The target is a DUF1841 domain-containing protein from Leptospirillum.

Target sequence: MNLFDRENQWRFSSIAQRKKVGPLEGEDQSIAELMDLHPELEPFWALGEGSASPQEVDGGIVNPFVHLMFHLQVQNQIEKEYPPEVKMAFLRLVEQGLSDHDALHAIIGVFADIAFRATRRAQTFDETEYVSSLSRLTVG

Starting nanobody, numbered sequentially along the chain: EVQLVESGGGLVQAGGSLRLSCAASGSGVRLDNVGWYRQAPGKQRVVVASIFSSGRTIYSNSVKGRFTISRDNAKNTVYLQMNSLKPEDTAVYYCWLDNDLLGFYWGQGTQVTVSS

All structures and changes in binding described here came from prediction, and none was measured.

## Position 33

The first mutant changed the nanobody's asparagine 33, in CDR1, to glutamine, and computed binding went up. Asn33 had rested against the target's His105, whereas Gln33 hydrogen-bonded to that residue's backbone. The extra methylene probably brought the amide within reach. Elsewhere, the nanobody's Gln44 gained a hydrogen bond to target Arg117, and its Leu102 paired backbones with target Asn63, although some packing was lost. This mutant became the working design.

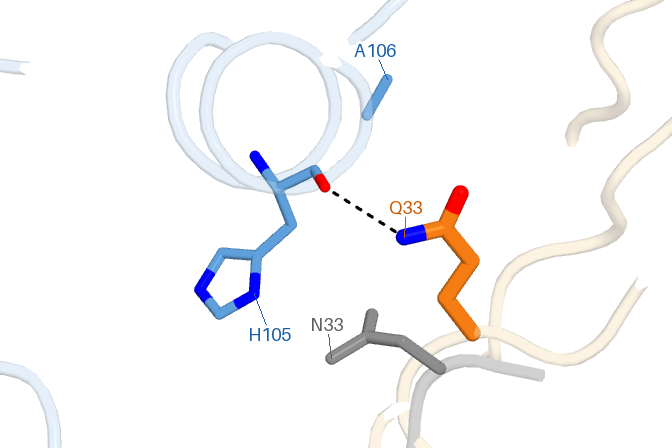
Asparagine 33 to glutamine beside target His105 and Ala106, with the old side chain gray, the new one orange and target residues blue. Only one of the repeated predictions is pictured each time, with dashes for its possible hydrogen bonds; the discussion ignores those that don't recur across predictions.

## Position 100

Changing aspartate 100 to leucine, in CDR3, sent computed binding down. Asp100 had hydrogen-bonded to the target's His67 while lying near the like charge of Glu40. Leucine removed that repulsion and packed against target His38, Glu40 and His67, but gave up the hydrogen bond, and the backbone link to Asn63 also disappeared. This polar patch seemed to prefer a side chain able to hydrogen-bond.

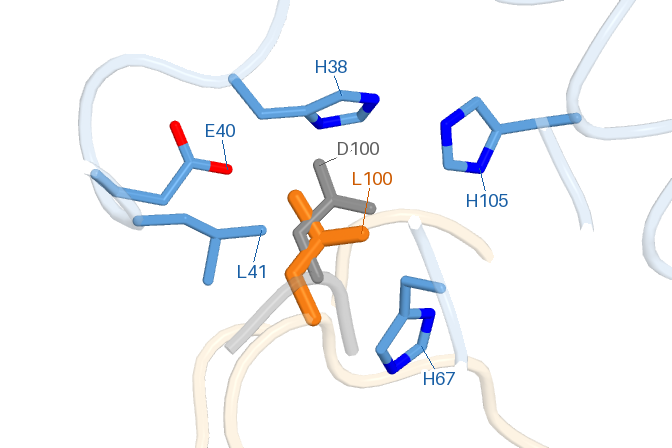
Aspartate 100 to leucine near target His38, Glu40 and His67.

## Position 104

With phenylalanine 104 changed to valine, also in CDR3, the mutant came out far behind in the prediction. Phe104 had nestled among the target's His67, Phe70, Ile108, Ala112 and Phe116, with its backbone bonded to Ile61. The mutant could not be placed reliably, but valine was presumably too short to fill this largely hydrophobic pocket.

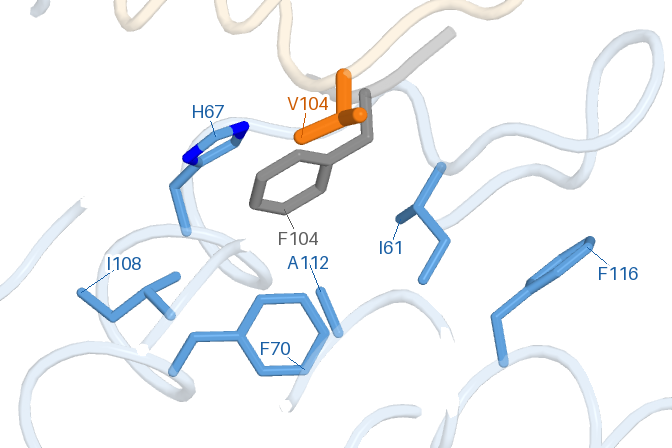
Phenylalanine 104 to valine among target His67, Phe70, Ile108 and Phe116.

## Position 56

Substituting arginine 56 to tyrosine in CDR2 lowered computed binding sharply. Arg56 had lain against the target's Gly97 and Leu98 and hydrogen-bonded to the backbone of Gln96. Tyrosine kept the packing and bonded to the Gly97 backbone instead, so the local contacts hardly explained the drop. CDR3 did lose its backbone bonds to target Ile61 and Asn63, suggesting that the rigid ring shifted how the whole nanobody sat.

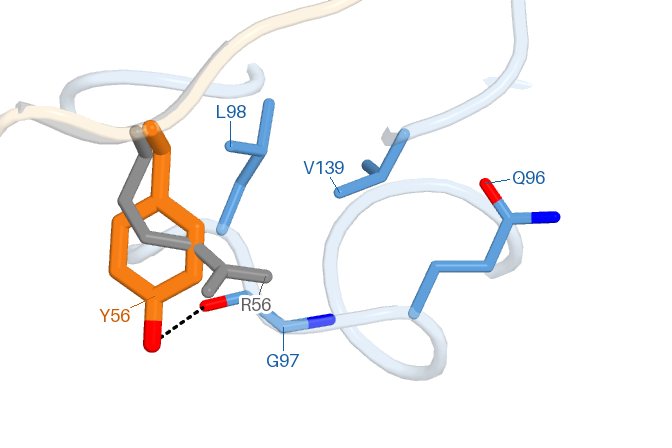
Arginine 56 to tyrosine beside target Gln96, Gly97 and Leu98.

## Positions 58 and 102

The next mutant combined isoleucine 58 to glycine in CDR2 with leucine 102 to valine in CDR3. Computed binding fell a long way, and no trustworthy binding arrangement emerged. Ile58 had packed against the target's Leu98, Leu137, Thr138 and Val139, while Leu102 had contributed its backbone bond to Asn63. Stripping the side chain from that hydrophobic cluster was the likelier cause, though the pair could not be separated.

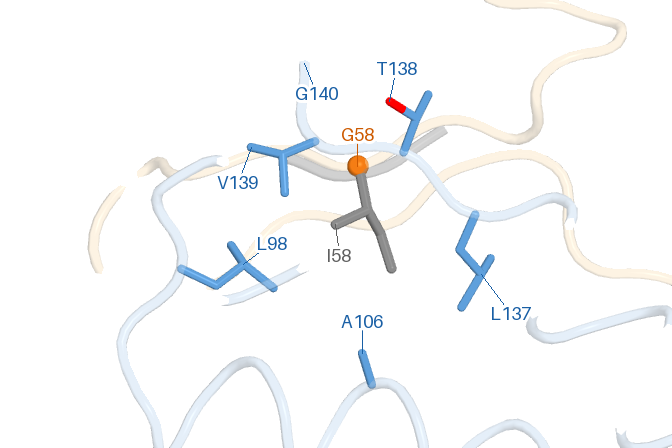
Isoleucine 58 to glycine, laid onto the earlier design's pose, near target Leu98, Leu137 and Val139.

## Position 52

Phenylalanine 52 to tryptophan, in CDR2, left the mutant far behind in the prediction. The phenyl ring had sat against the target's Leu98, Asp102 and Ala106. With tryptophan the complex was too uncertain to read, and the larger indole may simply have lacked room.

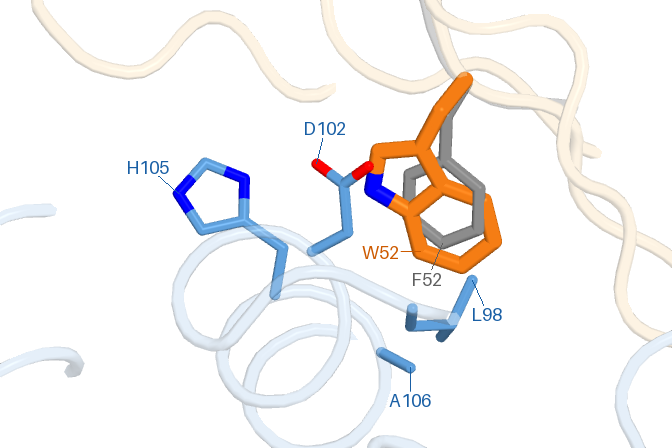
Phenylalanine 52 to tryptophan beside target Leu98, Asp102 and Ala106.

## Position 54

Computed binding went down when CDR2 was changed from serine 54 to histidine. The serine had hydrogen-bonded to the target's Asp102, but histidine found no lasting partner, and the backbone link to Asn63 was lost too. A short hydroxyl side chain apparently met the carboxylate more easily than an imidazole could.

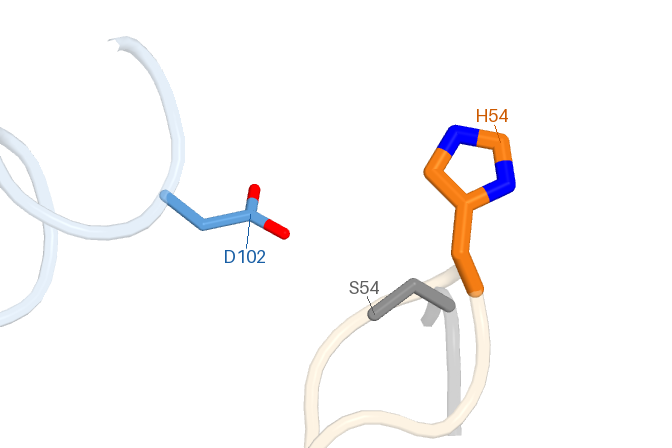
Serine 54 to histidine near target Asp102.

## Positions 32 and 58

Aspartate 32 to serine in CDR1, together with isoleucine 58 to asparagine, produced a large fall in computed binding. Asp32 had only grazed the target's His101 and His105, whereas Ile58 had been tucked against Leu98 and the Leu137 to Val139 stretch. The mutant had no dependable placement. A polar amide would suit that greasy site poorly, consistent with the glycine mutant, but again a second substitution shared the result.

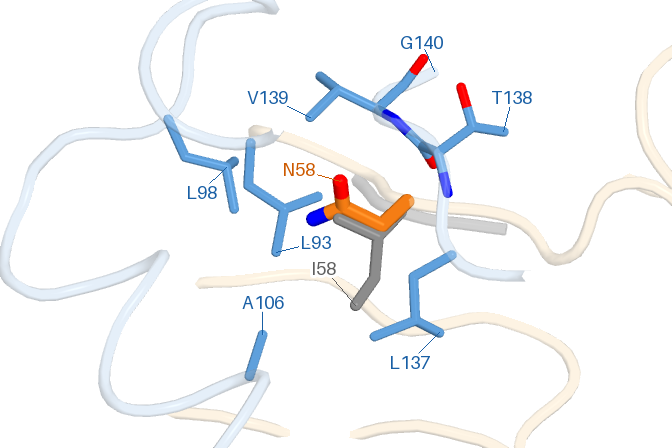
Isoleucine 58 to asparagine, laid onto the earlier design's pose, near target Leu98, Leu137 and Val139.

## Positions 54 and 104

A mutant carrying serine 54 to aspartate and phenylalanine 104 to arginine came out far behind in the prediction, without a credible docked structure. Either substitution could have been responsible. The first would set a negative charge against the target's Asp102, where serine had made a hydrogen bond. The second would put a positive charge into the hydrophobic pocket that the phenyl ring had filled.

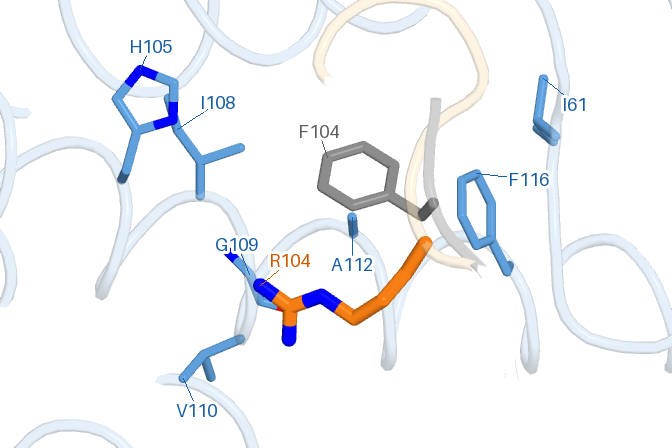
Phenylalanine 104 to arginine, laid onto the earlier design's pose, near target Ile108, Ala112 and Phe116.

## Positions 52 and 56

Pairing phenylalanine 52 to leucine with arginine 56 to glutamine brought computed binding down. Leu52 still touched the target's Leu98 and Asp102 but no longer reached Ala106. Gln56 stayed against Leu98 and hydrogen-bonded to the backbone of Gly97 in place of Gln96. The nanobody's Ser53 gained a bond to target Asp102, while its Ile58 slipped off Leu137. Thinner packing across CDR2 plausibly explained the loss, though neither substitution was isolated.

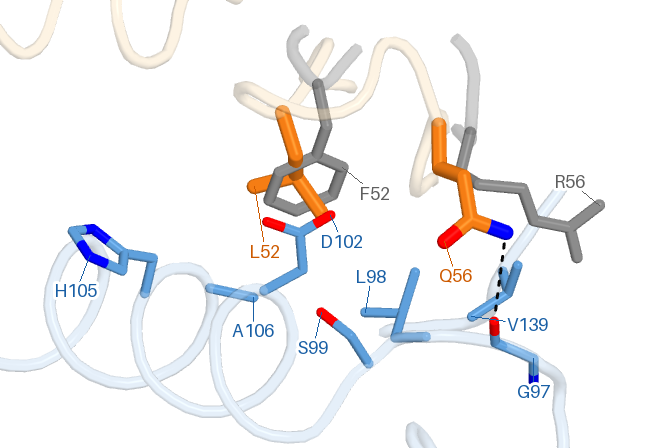
Phenylalanine 52 to leucine and arginine 56 to glutamine near target Gly97, Leu98, Asp102 and Ala106.

## Position 56

Arginine 56 to lysine left computed binding about level. Lysine kept only the packing on the target's Leu98, dropping the contact with Gly97 and the hydrogen bond to the Gln96 backbone. Those interactions therefore seemed to be worth little. The working design kept its arginine.

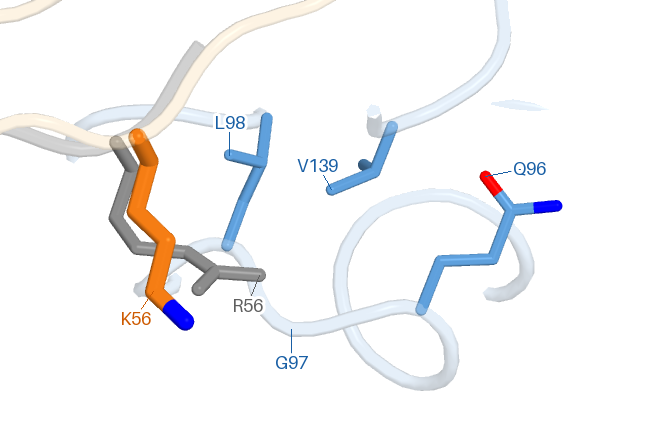
Arginine 56 to lysine beside target Gln96, Gly97 and Leu98.

## Positions 57 and 104

When threonine 57 to isoleucine, in CDR2, was combined with phenylalanine 104 to leucine, computed binding dropped steeply. Residue 57 kept its backbone bond to the target's Gly140. Leu104, however, touched only Phe70 of the five pocket residues and lost the backbone bond to Ile61, and the nanobody's Leu101 came away from target Leu41. The contacts pointed toward position 104, where hydrophobicity alone seemed unable to replace the ring.

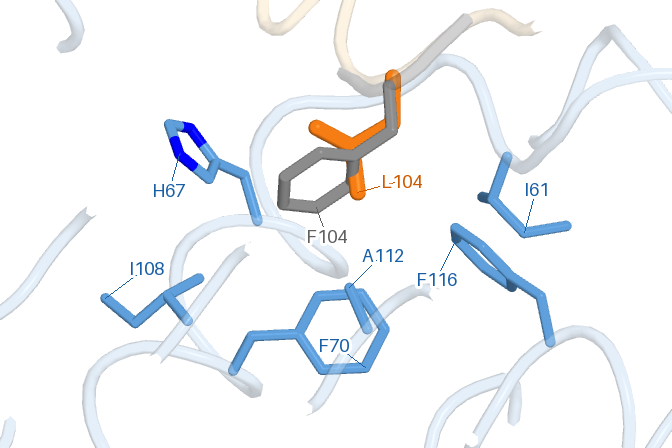
Phenylalanine 104 to leucine among target His67, Phe70, Ile108 and Phe116.

## Position 56

The substitution of arginine 56 to tryptophan came out far behind in the prediction. Where arginine had lain along the target's Gly97 and Leu98, the new contacts could not be read because the placement was unreliable. Taken with tyrosine, this suggested that the site accommodated flexible chains much more readily than bulky rings.

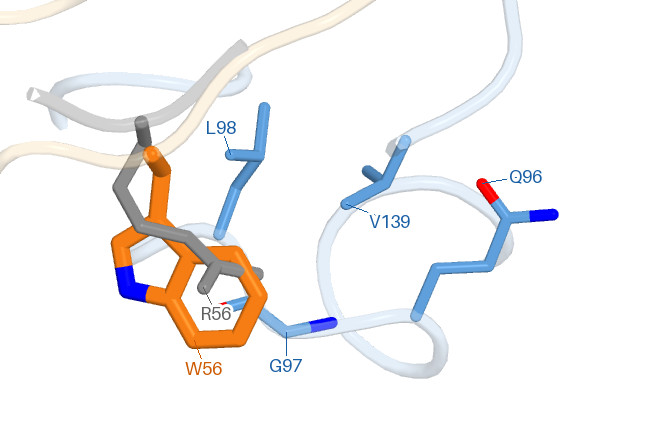
Arginine 56 to tryptophan beside target Gln96, Gly97 and Leu98.

## Positions 100 and 101

Two neighboring CDR3 substitutions, aspartate 100 to glutamine and leucine 101 to arginine, raised computed binding. Gln100 traded the aspartate's hydrogen bond to target His67 for one to His101, and packed against His67 and His105. It thus removed the negative charge near Glu40 while, unlike leucine, still hydrogen-bonding. Arg101 kept the leucine's contact with target Phe44 but gave up those with Glu40 and Leu41. The more positive loop may have suited the acidic neighborhood, although neither substitution could be credited alone. Both entered the working design.

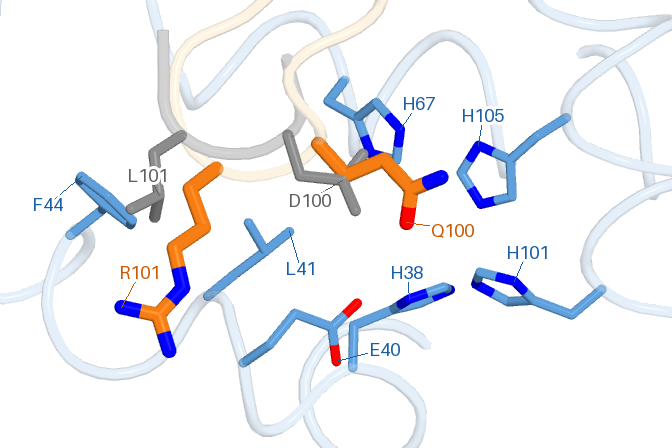
Aspartate 100 to glutamine and leucine 101 to arginine near target Glu40, Phe44, His67, His101 and His105.

## Position 103

Computed binding went down heavily with glycine 103 to glutamate in CDR3. The glycine had made no persistent target contact, and the glutamate only brushed Ile61. Around it, the nanobody's Leu102 gained packing on target Leu41 and His67, but Gln100 lost His67 and His105, and Phe104 lost Ile108. Glycine probably allowed a loop shape that seated its neighbors properly.

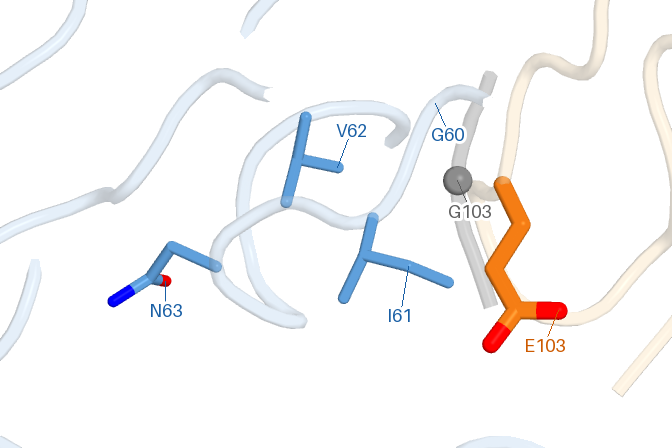
Glycine 103 to glutamate beside target Gly60, Ile61, Val62 and Asn63.

## Positions 56 and 102

With arginine 56 to glycine and leucine 102 to alanine, the mutant came out ahead in the prediction. Arg56 had by then been bonded to the target's Gly97 backbone and packed on Gly97 and Leu98, while Gly56 merely skimmed Leu98. Leu102 had leaned on target Phe44, while Ala102 lay lightly against Val62 and Asn63. The contacts did not explain the gain, since both positions touched less. Smaller residues may have let the loops settle more comfortably. The pair was carried into the working design.

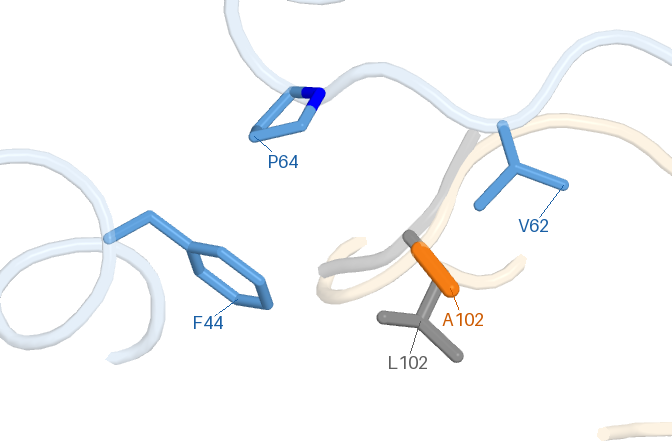
Leucine 102 to alanine near target Phe44, Val62 and Pro64.

## Positions 52 and 104

Phenylalanine 52 to proline, made alongside phenylalanine 104 to tyrosine, cut computed binding severely and left the nanobody's position unresolved. Proline would remove the ring from the target's Leu98, Asp102 and Ala106 and could distort CDR2. Tyrosine would add a hydroxyl to the pocket lined by target Phe70, Ile108 and Phe116. Their separate effects remained unknown.

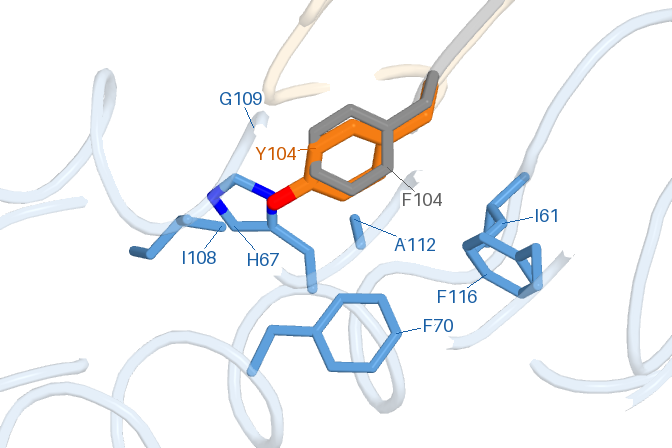
Phenylalanine 104 to tyrosine among target His67, Phe70, Ile108 and Phe116.

## Position 102

Alanine 102 to valine made no real difference to computed binding. Valine packed on the target's Val62, which alanine had scarcely touched, but the extra contact brought no evident benefit, and alanine was retained. This tolerance also suggested that losing Ile58 had been the main problem in the earlier mutant containing Val102.

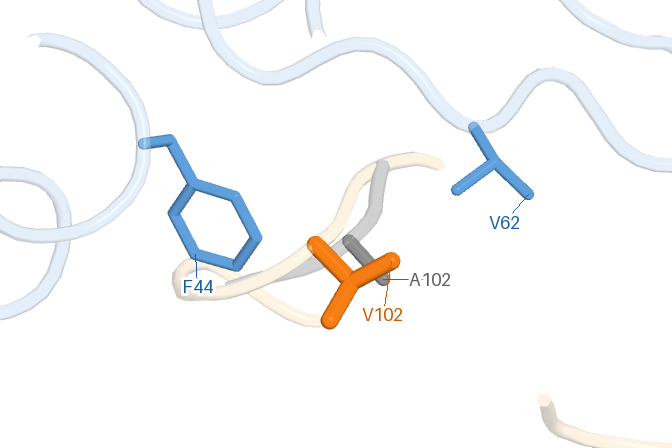
Alanine 102 to valine near target Phe44 and Val62.

## What the target wants

The best design overall carried asparagine 33 to glutamine, arginine 56 to glycine, aspartate 100 to glutamine, leucine 101 to arginine and leucine 102 to alanine. It came out far ahead of the starting nanobody in the prediction, with moderate confidence in the modelled interface.

Final sequence: EVQLVESGGGLVQAGGSLRLSCAASGSGVRLDQVGWYRQAPGKQRVVVASIFSSGGTIYSNSVKGRFTISRDNAKNTVYLQMNSLKPEDTAVYYCWLDNQRAGFYWGQGTQVTVSS

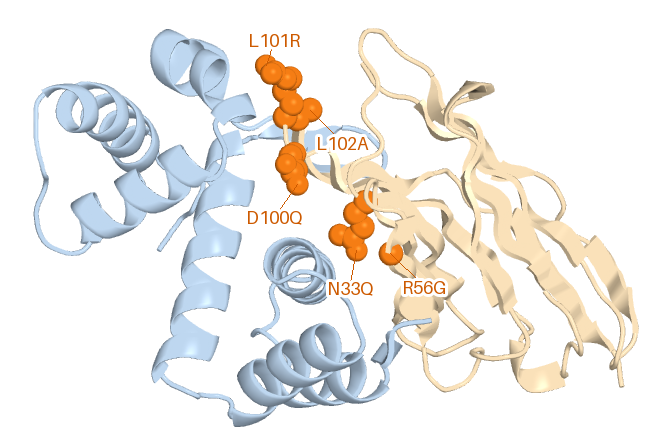
The final complex, with the target pale blue, the nanobody pale orange and side chains that differ from the start as orange spheres.

The predictions favored three hydrophobic anchors on the nanobody: Phe104 in the target's pocket around Phe70, Ile108 and Phe116, Phe52 against Leu98 and Ala106, and Ile58 between Leu98 and the Leu137 to Val139 strand. Every mutant that altered one fell behind, though Ile58 was only changed in pairs. Untested framework contacts also persisted, including the salt bridge from Arg45 to target Asp113 and the backbone pairing of Tyr59 and Asn61 with target Thr138 and Arg136.

Around the anchors, the predictions favored neutral hydrogen-bonding side chains: Gln33 for the target's His105 backbone, Ser54 for Asp102 and Gln100 for His101. Gln100 was favored together with Arg101, which in the final model bonded to the backbone of target Glu40. Small residues suited nanobody positions 56 and 102, and glycine suited 103. The predictions argued against bulky rings at 54 and 56, a larger ring at 52, leucine at 100, glutamate at 103, and shrinking the anchors or making them polar.